# Side-chain replacements in a nanobody directed at holo-[acyl-carrier-protein] synthase

A methionine on a surface helix, with leucines and a proline nearby and charged side chains around them, marks this site on holo-[acyl-carrier-protein] synthase from Bacillota. All structures and binding effects described here are computed, and none has been measured.

Target sequence: MCYGEIMVLGIGIDIIEIARVERALERRGRLLERLFTSQEIAYCMDRGRPGASLAARFAAKEAVRKACSSVFPGEVLPWLHIEISMDNGRPMVNLLGNTALKADRNGIREVLVSLSHSREYACASALVLGDKV

Starting nanobody sequence: QVQLQESGGGLVQPGGSLRLSCAASGFTFSGRWMYWVRQAPEKGLEWVSTIYGDTDSTYYKDSVKGRFTVSRDNAKNTLYLQMNSLKPEDAAQYYCATFSFSRGGFKYRGQGTQVTVSS

Predicted structure:
């Protein structure tokens, strides 16, 4: 195996009904800060429909968890360690805390994400890229 | 019937301070996400700050962080925005709003209070 070869280590997809996320957040207000970082909350609150933006990010976090499942067997990544940020309109994944350290040790070099929503549903896909170890 | 009424706006010099108040009625105020938005002439609504629940969960737009403080008094059903070190860029009509995640966009806001910053 050549050093520096990049492989797809995992893939994940998730779809969720926006209204279900909105109802959950309205019923359990503390859920918002348990699922999302302050940066994500600030960004989404500044959007035309905050609930849709939050639902898309929740789907992205689920997609990332699924994509990482083969790299982190038996582990559930904390929601707050998976941050969706924006760089010039492009969604980016930031792995935070101890998850970032574990990702590095396991050869993860990048996590790619794509998010979208319609009027009723939000969806996301994630690819985990890295070195086979 | 949800009702929100802002007050406390006015004219201040750059670097000055104002405290906005928002009186709320017609809904359970405690445990509710509340936020401040603002609108300058010829601009859309801009989110400023959000507070939830026990007053420990506060969030700010980057351009006001460190200068503005959101707070609430659940016994009086009142939301506050303390604005320090005001800049000309902060001049706008300020609205408080109760946040709903339901489809259909933003829910309720008041009539607003004007903040003017001039030398």
């Amino acid at each position: 195996m050549c050093y520096g070869e990049i492989m797809v280590l995992g893939i994940g997809i998730d779809i969720i009904e926006i209204a279900r996320v909105e109802r959950a957040l309205e019923r359990r207000g503390r859920l918002l800060e348990r699922l999302f970082t302050s940066q994500e909350i600030a960004y989404c609150m500044d959007r035309g429909r905050p609930g849709a933006s939050l639902a898309a990010r929740f789907a992205a976090k689920e997609a990332v968890r699924k994509a990482c499942s083969s790299v982190f067997p038996g582990e559930v990544l904390p929601w707050l360690h998976i941050e969706i940020s924006m760089d010039n309109g492009r969604p980016m994944v930031n792995l935070l805390g101890n998850t970032a350290l574990k990702a590095d040790r396991n050869g993860i070099r990048e996590v790619l994400v794509s998010l979208s929503h319609s009027r009723e549903y939000a969806c996301a896909s994630a690819l985990v890229l890295g070195d086979k170890v | 019937q949800v009702q929100l009424q802002e007050s406390g706006g006015g004219l201040v010099q750059p670097g000055g301070s104002l405290r906005l108040s928002c009186a709320a009625s017609g809904f359970t105020f405690s445990g509710r996400w509340m936020y401040w938005v603002r609108q300058a002439p010829e601009k859309g609504l801009e989110w400023v700050s959000t507070i939830y629940g026990d007053t420990d969960s506060t969030y700010y737009k980057d351009s006001v962080k460190g200068r503005f403080t959101v707070s609430r008094d659940n016994a009086k059903n009142t939301l506050y925005l303390q604005m320090n070190s005001l800049k000309p860029e902060d001049a706008a009509q300020y609205y408080c709003a109760t946040f709903s995640f339901s489809r259909g966009g933003f829910k309720y806001r008041g009539q607003g209070t004007q903040v003017t910053v001039s030398s």

Residues are numbered sequentially along each chain, not by an antibody scheme. In the starting complex, the methionine, target M45, meets binder W47 from the framework and F99 and F101 from CDR3. CDR3 also hydrogen-bonds to target E26, CDR2 does so to target E33, and binder K61 forms a salt bridge with target D46.

## Round 1: Y52->I

Binder Y52, in CDR2, rests against target G29 and R30. Its replacement by isoleucine is predicted to improve binding greatly, and the variant becomes the working design. I52 contacts target G29 and E33, while nearby binder D54 gains hydrogen bonds to the backbone of G29 and R30. The smaller side chain probably lets the loop settle closer to this stretch of main chain.

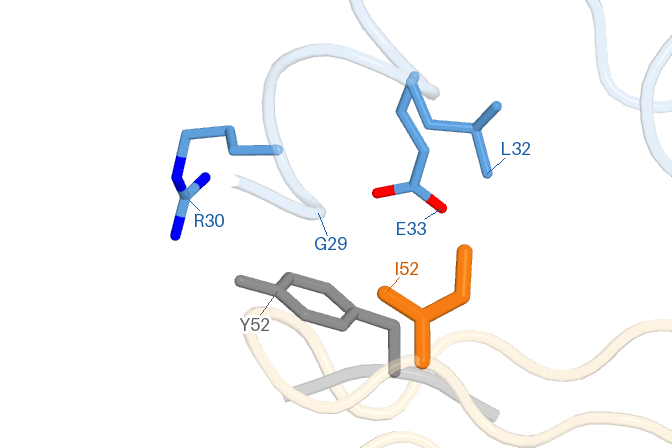
Y52->I beside target G29, R30, L32 and E33, with the old side chain gray, the new one orange and target residues blue. In every panel, a dashed line is a polar contact in that particular model; the text counts only contacts that most of the models share.

## Round 2: Y59->G/G104->P

In CDR2, binder Y59 hydrogen-bonds to target E33 and lies against S38 and I41; in CDR3, G104 only grazes target G48 and P50. Together the replacements are predicted to weaken binding severely and are dropped. The nanobody adopts a different pose, with G59 just reaching target E33 and P104 brushing R49. Loss of the tyrosine's contacts, a proline-imposed change in CDR3, or both could be responsible.

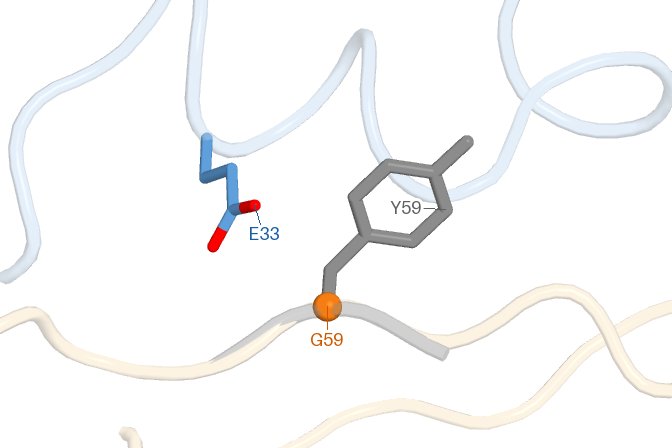
Y59->G near target E33, with the two binders superposed.

## Round 3: F101->K/S102->D

Binder F101, in CDR3, covers a largely nonpolar patch formed by target L25, M45, P50, G51 and L54, bordered by E22 and E26. Its neighbor S102 lightly touches those glutamates. A large loss of binding is predicted for the charged pair, so the working design stands. The variant cannot be placed reliably on the target. Plausibly, lysine is costly to bury in the patch, and aspartate is repelled by the acidic border.

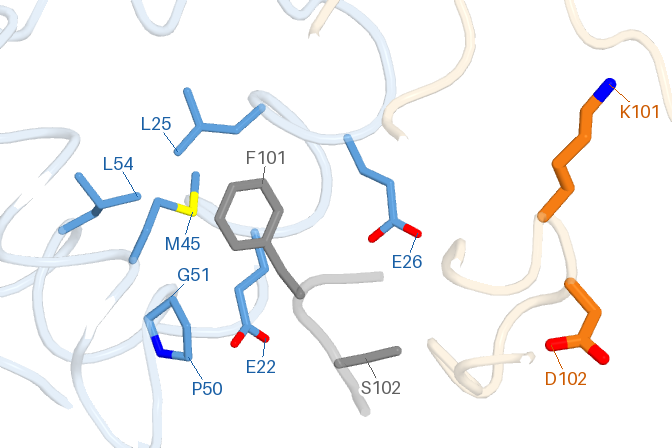
F101->K/S102->D overlaid on the working design, with target E22, L25, E26, M45, P50, G51 and L54.

## Round 4: T55->G

In the working design, CDR2 residue T55 contacts target R30 and hydrogen-bonds to E33. Glycine here is predicted to diminish binding sharply and is not retained. No dependable bound arrangement emerges, leaving no new contacts to interpret. Glycine removes the hydroxyl and methyl groups and frees the backbone, so threonine may matter both for its contacts and for the shape of the loop.

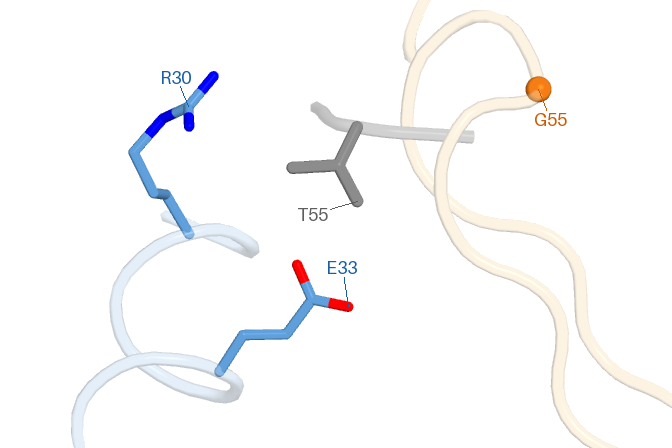
T55->G overlaid on the working design, with target R30 and E33.

## Round 5: Y59->I/S100->Y

Both binder residues hydrogen-bond to target glutamates: Y59 to E33, and S100, in CDR3, to E26. The double replacement is predicted to impair binding and is set aside. I59 keeps contact with target I41 but cannot make the bond to E33, and Y100 scarcely reaches E26. A new salt bridge between binder R32 and target E26 apparently does not offset the lost hydrogen bonds, although the cost of each replacement cannot be separated.

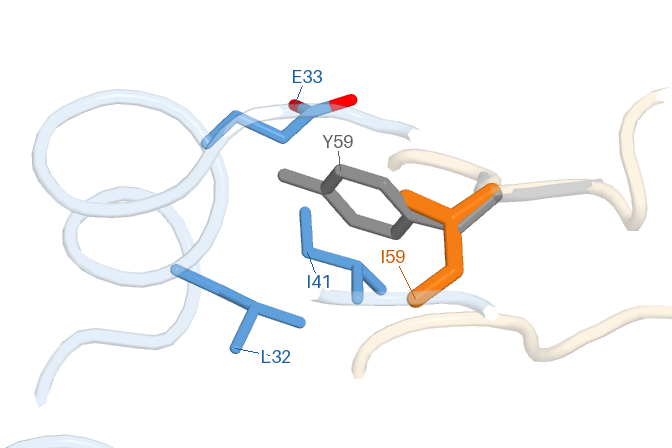
Y59->I near target L32, E33 and I41, with the two binders superposed.

## Round 6: S102->T/F106->I

Within CDR3, S102 makes only glancing contact with target E22 and E26, and F106 has no persistent target partner. This pair is predicted to strengthen binding, and both replacements enter the working design. T102 lies against target E22, R23 and E26, with a backbone hydrogen bond to E26, while binder F101 gives up its packing against E26. I106 makes no steady contact. Threonine's added methyl group may fill space along the helix, but an indirect contribution from I106 is not excluded.

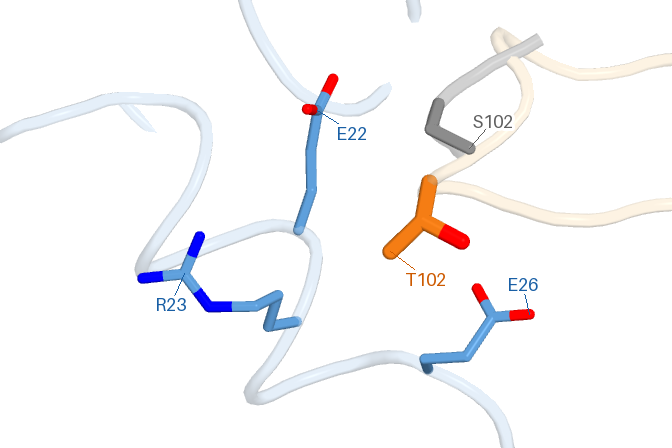
S102->T beside target E22, R23 and E26.

## Round 7: I52->Y/T102->S

Binder I52, touching target E33, and T102, touching E22, R23 and E26, return to their starting identities. Predicted binding falls steeply, and the working design keeps I52 and T102. Y52 contacts target G29, and S102 retains only the backbone hydrogen bond to E26. Binder D54 loses its hold on target G29, and T55 its bond to E33. As in round 1, the side chain at position 52 appears to govern how well its neighbors engage.

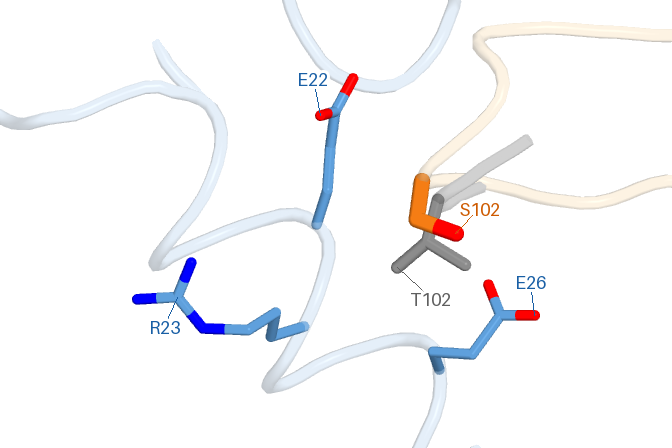
T102->S beside target E22, R23 and E26.

## Round 8: W33->Y

Binder W33, in CDR1, leans on target G29 and L32. With tyrosine, predicted binding is essentially unchanged, and W33 stays. Y33 still contacts G29 and hydrogen-bonds to the backbone of target L25 and G29. However, binder I52 loses contact with target E33, and binder R32 approaches the similarly charged target R27. These gains and losses may roughly cancel.

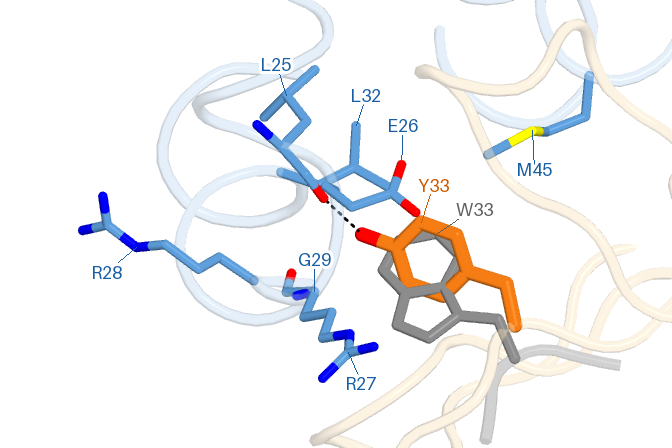
W33->Y among target L25, E26, R27, R28, G29, L32 and M45.

## Round 9: S100->I/F101->K

Binder S100 hydrogen-bonds to target E26, as does the backbone of F101, whose ring occupies the nonpolar patch. The replacements are predicted to impair binding heavily, and neither is kept. In the altered pose, I100 has no lasting contact and K101 merely skims target A19 and R49. The result again suggests that the patch disfavors lysine, although here, as in round 3, a second replacement could share the blame.

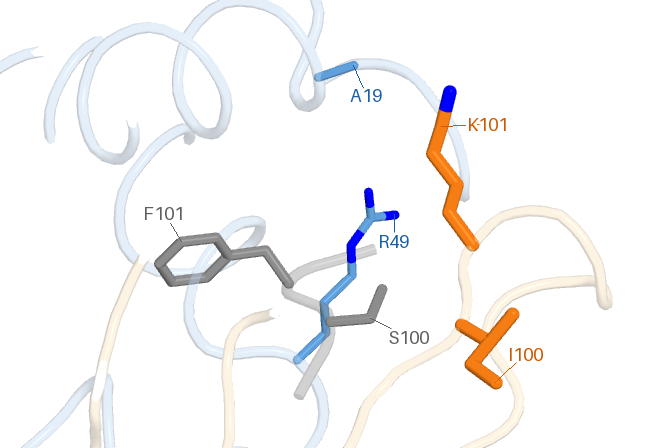
S100->I/F101->K near target A19 and R49, with the two binders superposed.

## Round 10: G53->P/F101->L

Binder G53, in CDR2, has no steady target contact, whereas F101 spans target E22, L25, M45, P50, G51 and L54. The combination is predicted to boost binding and is carried forward. P53 meets target R27, and L101 covers a smaller area, on E22, L25 and P50, while keeping the backbone bond to E26. Binder W33 trades contact with target G29 for a hydrogen bond to the E26 backbone, F99 leaves target M45, and R32 nears the like charge of target R27. Proline may stiffen CDR2 in a useful conformation, but this round does not isolate its effect.

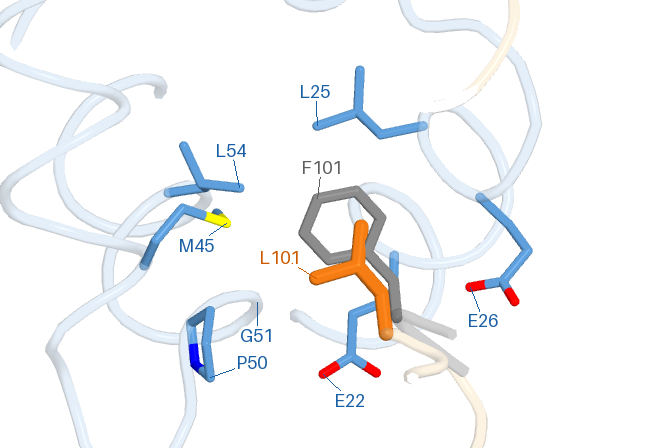
F101->L among target E22, L25, E26, M45, P50, G51 and L54.

## Round 11: D54->T

Binder D54 now touches target R28 and G29, hydrogen-bonds to the backbone of G29 and R30, and forms a salt bridge with R30. This single replacement is predicted to weaken binding greatly, so aspartate remains. T54 simply rests against R30. Binder I52 loses target G29 and W33 loses its bond to the E26 backbone, though T102 gains a hydrogen bond to E26. A carboxylate probably suits this spot because it can accept backbone hydrogen bonds while pairing with arginine.

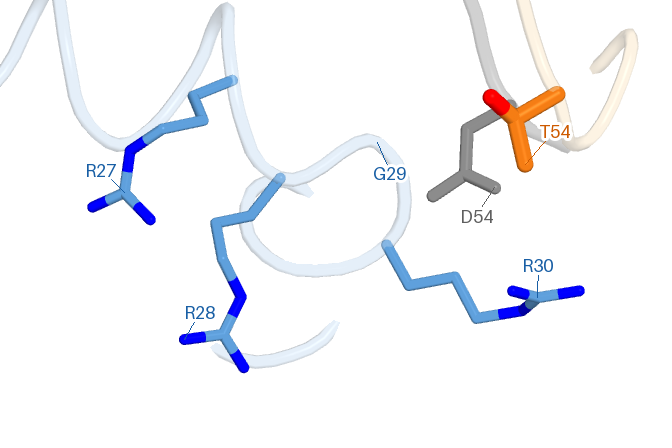
D54->T beside target R27, R28, G29 and R30.

## Round 12: S57->G

Binder S57, in CDR2, hydrogen-bonds to target E33. Removing its side chain leaves predicted binding about level, and the working design retains serine. G57 hardly touches E33. The bond may be dispensable because binder T55 and Y59 also engage that glutamate; the same replacement at position 55 is far more costly.

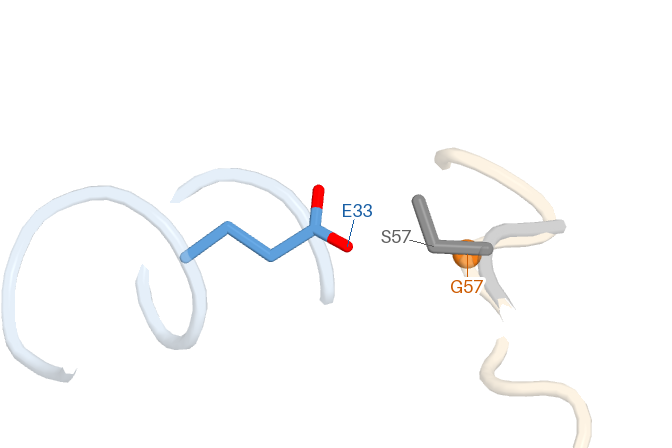
S57->G beside target E33.

## Round 13: F99->M/L101->W

In CDR3, F99 contacts target P50, and L101 contacts E22, L25 and P50. The pair is predicted to diminish binding substantially and is discarded. W101 spreads across the whole nonpolar patch, but M99 has no stable contact. Binder W33 and Y35 lose their hydrogen bonds to the backbone of target E26 and M45, respectively, although W33 gains packing against G29 and Y59 against E33. The bulky indole may displace CDR1, or the missing F99 ring may have supported it. Broader coverage evidently does not ensure better predicted binding.

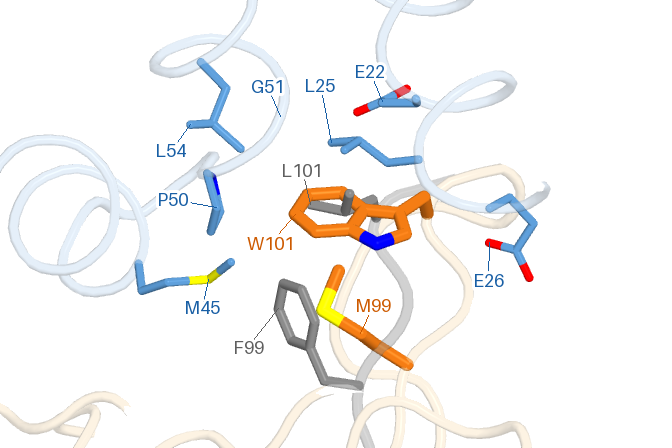
F99->M/L101->W among target E22, L25, E26, M45, P50, G51 and L54.

## Round 14: L101->F/K107->Q

Binder L101 sits against target E22, L25 and P50, while K107, also in CDR3, has no regular target partner. Little change in binding is predicted, and neither replacement is adopted. F101 regains target M45, G51 and L54, and Q107 remains unengaged. Binder W33 recovers target G29 and R32 moves away from R27, but P53 and D54 lose their contacts with R27 and R28. Unless Q107 masks a difference, leucine and phenylalanine serve about equally, which points tentatively to P53 as the source of the gain in round 10.

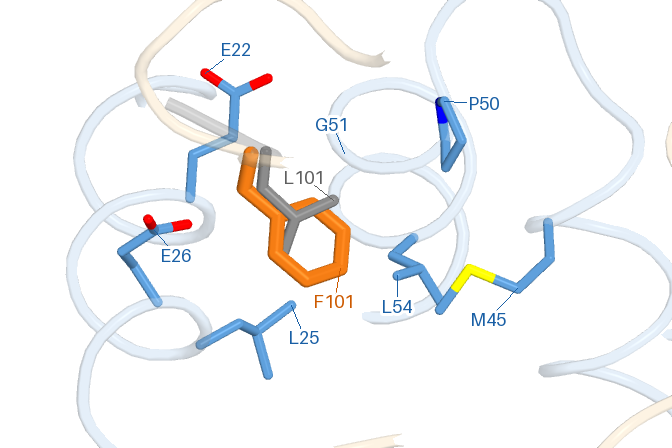
L101->F among target E22, L25, E26, M45, P50, G51 and L54.

## Round 15: Y35->N

Binder Y35, in CDR1, lies against target M45 and hydrogen-bonds to its backbone. Asparagine is predicted to leave binding much as it is, and tyrosine is kept. N35 makes only faint contact with M45, but binder T50 and F99 now close against the methionine, which may compensate for the lost ring.

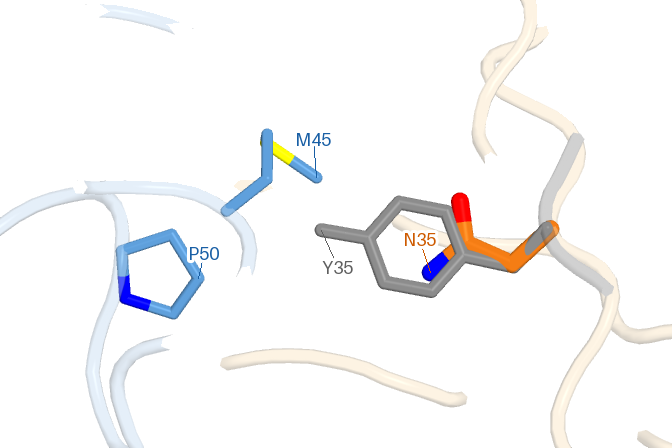
Y35->N beside target M45 and P50.

## The final design and what the target favors

The best design is the one from round 10, carrying Y52->I/G53->P/F101->L/S102->T/F106->I. It is predicted to bind far more strongly than the starting nanobody, and its interface is modelled with confidence.

Final nanobody sequence: QVQLQESGGGLVQPGGSLRLSCAASGFTFSGRWMYWVRQAPEKGLEWVSTIIPDTDSTYYKDSVKGRFTVSRDNAKNTLYLQMNSLKPEDAAQYYCATFSLTRGGIKYRGQGTQVTVSS

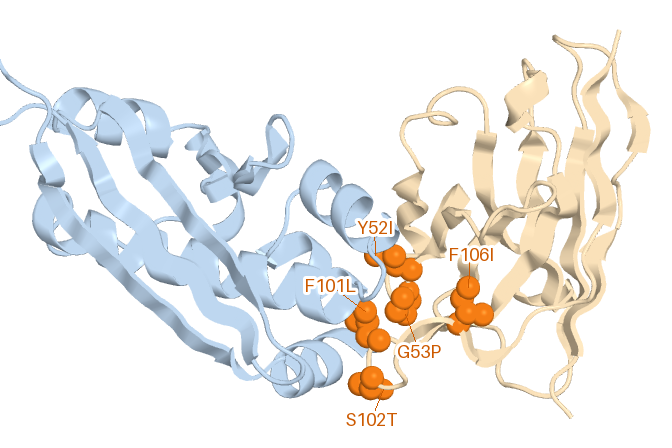
The final complex, with the target pale blue, the binder pale orange and side chains that differ from the start as orange spheres.

The predictions favor a CDR2 fitted closely to target R27 through E33: compact, nonpolar isoleucine at binder position 52, probably proline at 53, aspartate at 54 for the target backbone and R30, and hydroxyl-bearing T55 and Y59 for E33. In CDR3, they favor leucine or phenylalanine at 101 on the patch around target L25 and P50, flanked by small polar S100 and T102 at target E26. Support for positions 53, 59 and 99 to 102 comes only from paired replacements.

Binder positions 33, 35 and 57 tolerate tyrosine, asparagine and glycine, respectively, while the framework contacts of W47 and K61 remain untested. The predictions argue against tyrosine at 52, threonine at 54 and glycine at 55 and, less directly, against removing the rings at 59 and 99, enlarging 100, or placing lysine or tryptophan at 101.